# A nanobody against an Apple domain-containing protein

The nanobody covered an acidic surface on an Apple domain-containing protein from Alphaproteobacteria, where a short helix and the loop after it lie near a pair of strands. All structures and binding changes described here came from computation, with nothing measured.

Target: MKNLCVAAAIAVLAGPALAEEFENCSITPVDQVGYIDTFLTPDECVAACKETEGCDSWSFLPHSFDSSMPGSCKLIKGVFALEESTRSFCGKL

Starting nanobody: EVQLVESGGGLVEAGGSLRLSCVASGLTFDSYYLAWFRQVPGQEREFVSHISALLGNTYYADSVKGRFTISRDNAKNAMYLQMNELKPDDTAVYYCAAKRPGYGRRGLPSSYLFWGQGTQVTVSS

Numbering is sequential along each chain. The binder's CDR2 gathered around target E84 and reached N24 and S85. Its CDR3 ran along target A19 to N24 and extended to K92, with salt bridges from binder K99 to target E23 and from binder R105 to target D43. Each mutant was compared with the template, the best design up to that point. Replacements always refer to the binder.

## The K92 edge

S52I+Y59N+Y103K ranked lower than the starting design. Binder S52 had hydrogen-bonded to target E84, Y59 had done so to target N24, and Y103 had rested against target K92. Isoleucine lacks the hydroxyl and lysine might repel K92, but the mutant could not be placed reliably, so these remained inferences.

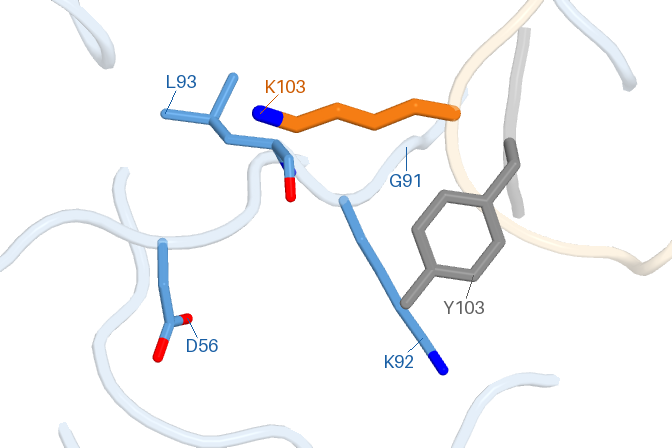
Y103K laid onto the earlier pose near target G91, K92 and L93, with the old side chain gray, the new one orange and target residues blue. Each close-up shows one of several predicted models, with close polar atoms joined by dashes; a bond that most other predictions lack is treated as absent in the text.

Y103I alone also ranked lower, with an uncertain binding mode. A flat aromatic ring probably suited the long side chain of target K92 better than a branched aliphatic group.

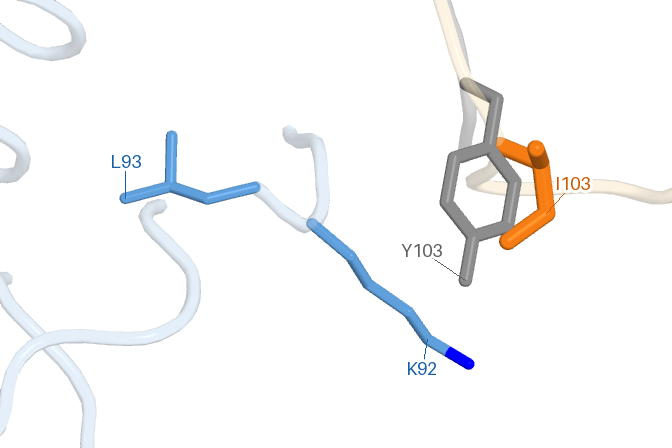
Y103I beside target K92 and L93.

## The surface around E23, E84 and A19

Y33L+A53G+G107D ranked below the template. Binder Y33 had lain against target E23 and E84, while the backbones of A53 and G107 had bonded to target E84 and A19, respectively. No dependable complex emerged, though an aspartate near the target's glutamates was a plausible liability.

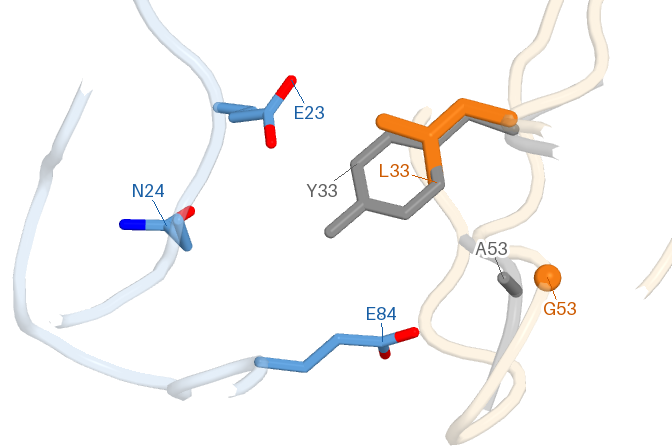
Y33L and A53G laid onto the earlier pose near target E23, N24 and E84.

A lower rank followed F29S+G102L+L108S, again without a settled placement. Binder F29 had made no lasting contact, but the backbone of G102 had bonded to target E23 and K92, and that of L108 to target A19. Leucine may have crowded the close approach that glycine allowed.

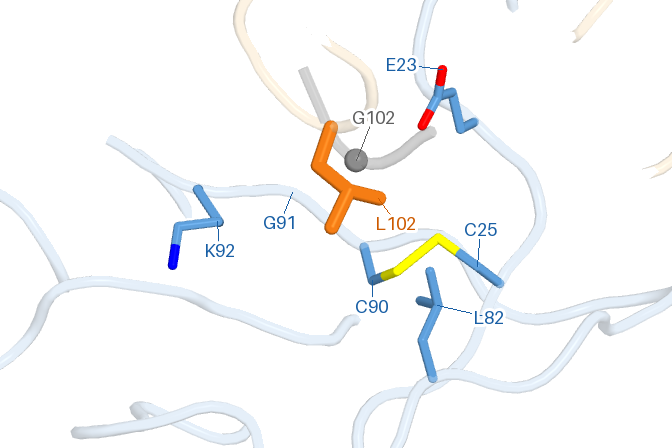
G102L among target E23, L82, G91 and K92.

S52I+A53S+L108Y ranked far lower. It removed the binder's S52 hydroxyl from target E84 and enlarged residues whose backbones had held target E84 and A19. The model was too uncertain to show which mattered.

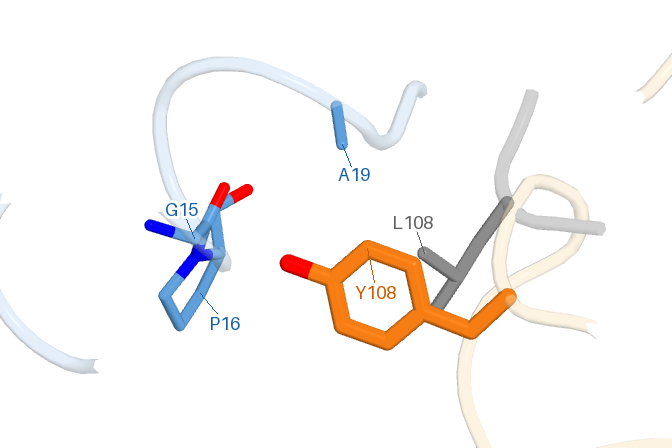
L108Y near target G15, P16 and A19.

With Y33R+L55N+L108I, the design ranked lower and its position was unresolved. Binder Y33 and L55 had both leaned on target E84, and L108 had bonded to target A19. Offering an arginine to this acidic patch was not enough in this combination.

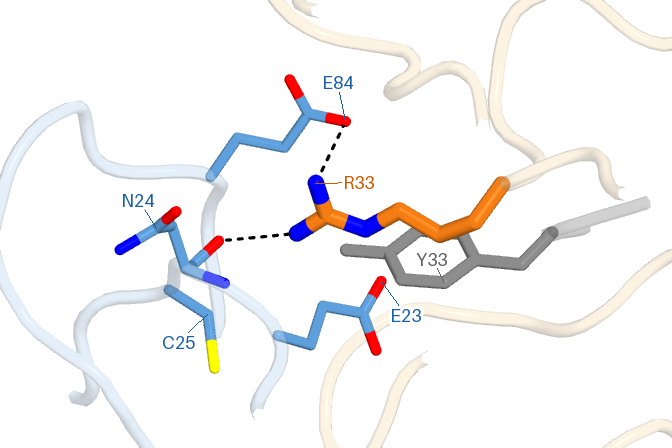
Y33R near target E23, N24 and E84.

Y33A by itself ranked lower. No trustworthy complex was obtained, but alanine presumably left bare the area that the ring had covered on target E23 and E84.

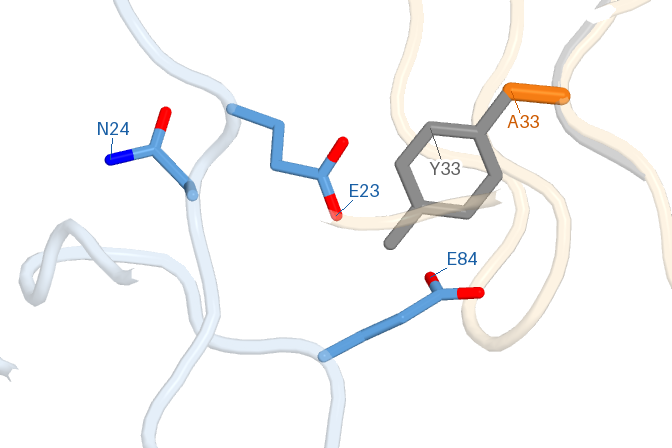
Y33A laid onto the earlier pose beside target E23, N24 and E84.

## The E21 to N24 loop and its neighbours

F29S+L54R+R106I ranked higher and became the template. Binder I106 gave up the arginine's hydrogen bonds to target F22 and N24, kept the backbone bond to E21, and nestled against E21, F22 and E23. Binder R54 retained the leucine's contacts with target E84, and S29 stayed out of the interface. Elsewhere, binder Y33 gained a hydrogen bond to target E23, while R105 lost its packing against target E21. Nonpolar contact with F22 or positive charge near E84 could have helped, but neither was isolated.

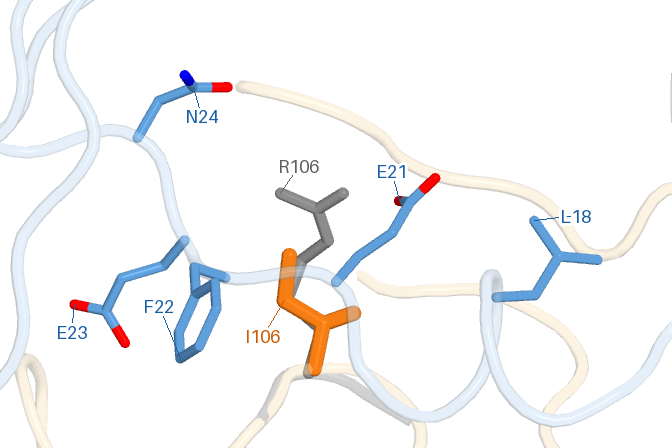
R106I against target E21, F22, E23 and N24.

S52A+P101N+G104K ranked far below this template and yielded no credible placement. Binder P101 had only grazed target E23 and L82, and G104 target F22, but proline and glycine may have shaped CDR3. Alanine also removed the S52 hydrogen bond to target E84.

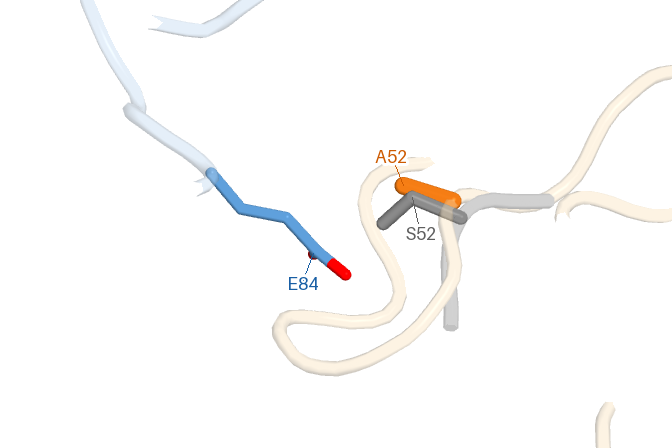
S52A laid onto the earlier pose beside target E84.

R54Y+G102R+L108Y likewise ranked far lower. It put bulky groups where the binder had met target E84, E23, K92 and A19. Arginine at 102 might have been both cramped and repelled by K92, although the complex was too doubtful to confirm this.

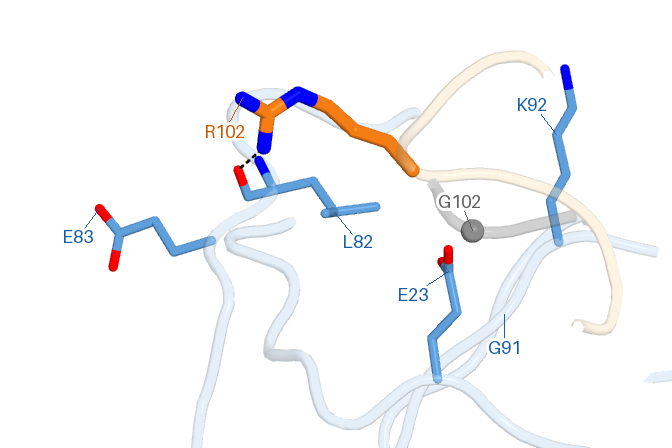
G102R near target E23, L82 and K92.

The mutant A53H+R54H+G107H ranked lower. Binder positions 53 and 54 kept their contacts with target E84, whereas H107 traded the glycine's backbone bond to target A19 for packing against A19 and E21. That exchange, or the loss of arginine's charge, may have been the cost.

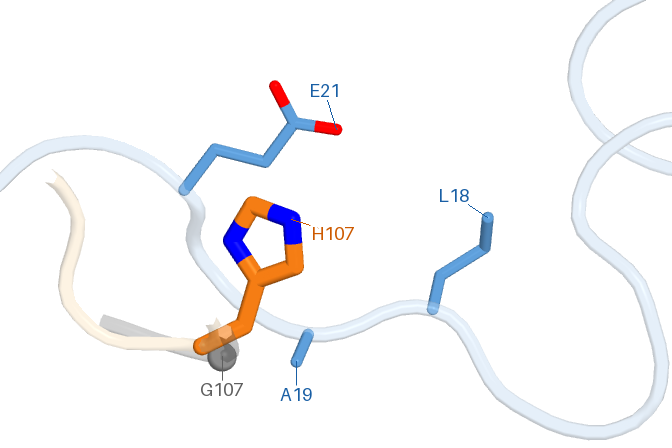
G107H beside target L18, A19 and E21.

Y33A, tried alone on this template, ranked lower again. The tyrosine's hydrogen bond to target E23 and its packing against E23 and E84 disappeared, and alanine made no lasting contact in their place.

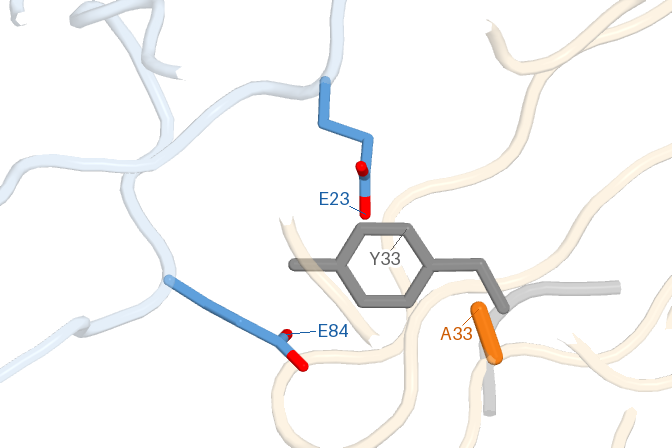
Y33A near target E23 and E84.

## The rim of the interface and the E84 strand

R100E ranked higher and was carried forward. Both residues merely brushed target E23, so the contacts did not explain the predicted gain. Nor did simple charge matching, since the binder became more negative against an acidic surface.

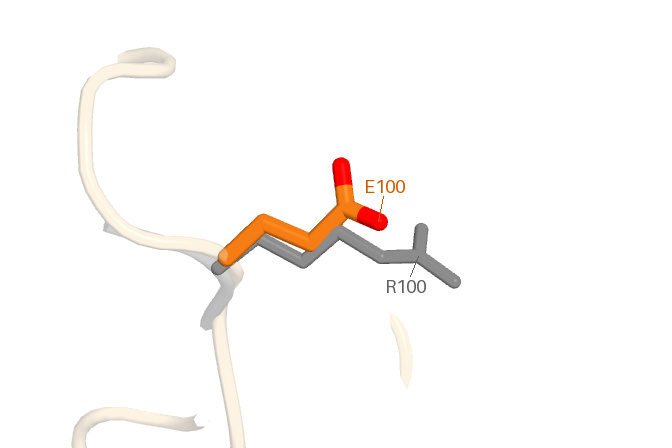
R100E, with no target residue close enough to be drawn.

Y33A+L55G+P109E ranked higher, giving the next template. Binder A33 kept only a faint contact with target E23, G55 lost the leucine's backbone bond to target E84 and its packing against E84 and S85, and position 109 remained uninvolved. In return, binder S52 pressed against target E84, G56 made a backbone bond to it, and N57 bonded to the backbone of target N24. The smaller residues may have let CDR2 settle differently. Since Y33A alone had ranked lower on earlier templates, its effect appeared to depend on its surroundings.

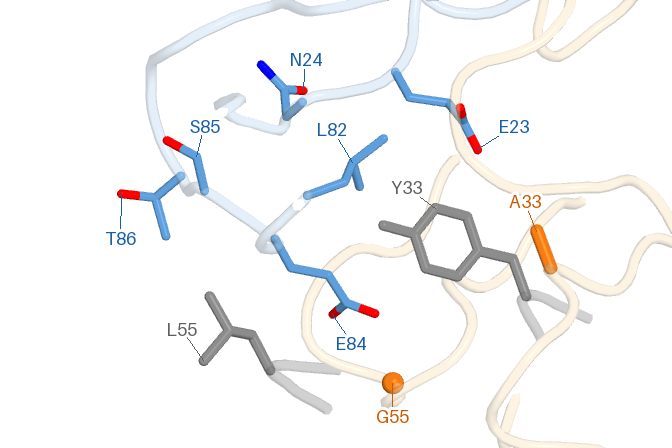
Y33A and L55G around target E23, N24, E84 and S85.

R54K+P101I+G107W ranked lower. Binder K54 preserved the contacts with target E84, and I101 stayed as marginal as the proline. Where G107 had just skimmed target A19, tryptophan lay against P16 and E21. The contacts did not account for the drop, though altered CDR3 shape was a possibility.

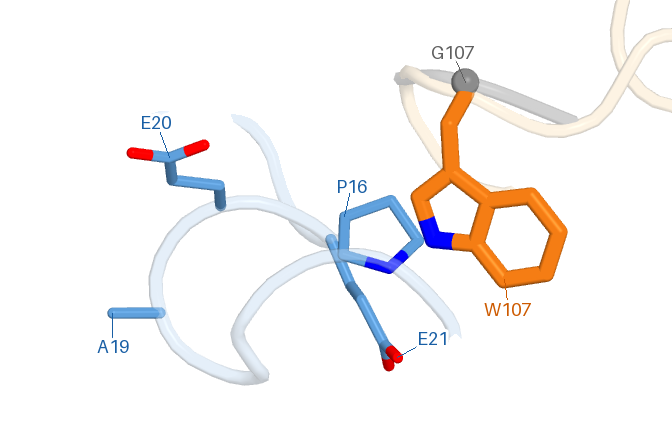
G107W near target P16, A19 and E21.

## The contacts with F22, N24 and K92

S52T+G104N+I106V ranked far lower, leaving no reliable complex to inspect. Binder S52 had fitted against target E84, G104 had lightly met target F22, and I106 had covered F22 and E23. Threonine keeps a hydroxyl but adds a branch, and valine has less reach, so either might have spoiled a close fit.

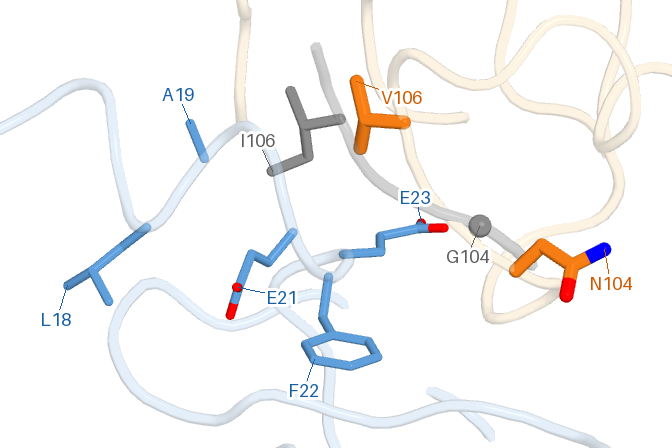
I106V and G104N near target E21, F22 and E23.

For N57S+Y59N+G102D, the rank was far lower and the binder shifted. Binder S57 bonded to target N24 but lost the asparagine's bonds to the N24 and S85 backbones. N59 gave up the tyrosine's bonds to N24 and only brushed target L18. D102 lost the bond to target E23, kept the backbone bond to K92, and added a salt bridge to K92 and packing against L82 and K92. Binder H50 gained a bond to target E23, but S52, Y103 and R105 lost packing against target E84, K92 and E21, respectively. The new polar contacts apparently could not repay these losses.

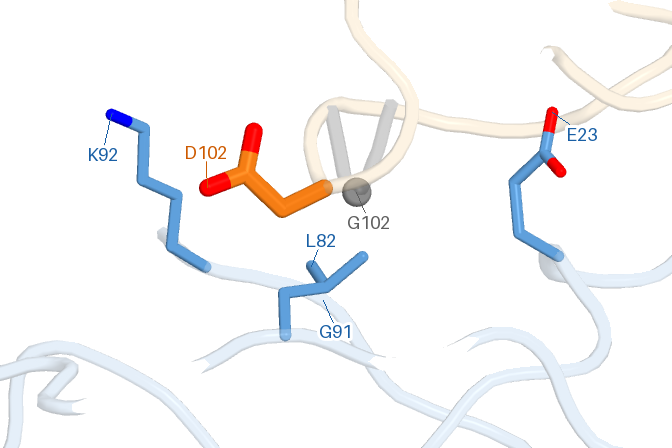
G102D among target E23, L82, G91 and K92.

## The final interface

The best design carried F29S+Y33A+L54R+L55G+R100E+R106I+P109E. It ranked far higher than the start in predicted binding, and its modelled interface was moderately confident.

Final nanobody: EVQLVESGGGLVEAGGSLRLSCVASGLTSDSYALAWFRQVPGQEREFVSHISARGGNTYYADSVKGRFTISRDNAKNAMYLQMNELKPDDTAVYYCAAKEPGYGRIGLESSYLFWGQGTQVTVSS

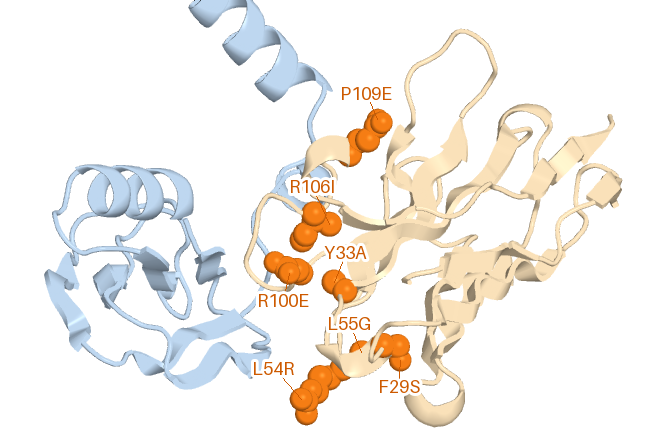
The final complex, with the target pale blue, the binder pale orange and side chains that differ from the start as orange spheres.

The predictions favored a binder that cupped target E84 with a small hydroxyl at 52 and the backbones of 53, 54 and 56, while N57 and Y59 supplied hydrogen bonds around target N24. In CDR3, they favored aromatic Y103 against target K92, and the best design had nonpolar I106 against target F22. Basic K99 and R105 paired with target E23 and D43, though neither was varied. Glutamate was preferred to arginine at 100, for reasons that stayed unclear.

The changes to avoid were replacing S52 or Y103 and adding side chains at G102, G104 or G107. Every such mutant ranked lower, although only position 103 was tested alone. Trimming Y33 was favored only alongside L55G and P109E, on a template already carrying R100E. Overall, close backbone fit appeared to count for more on this surface than extra bulk or complementary charge.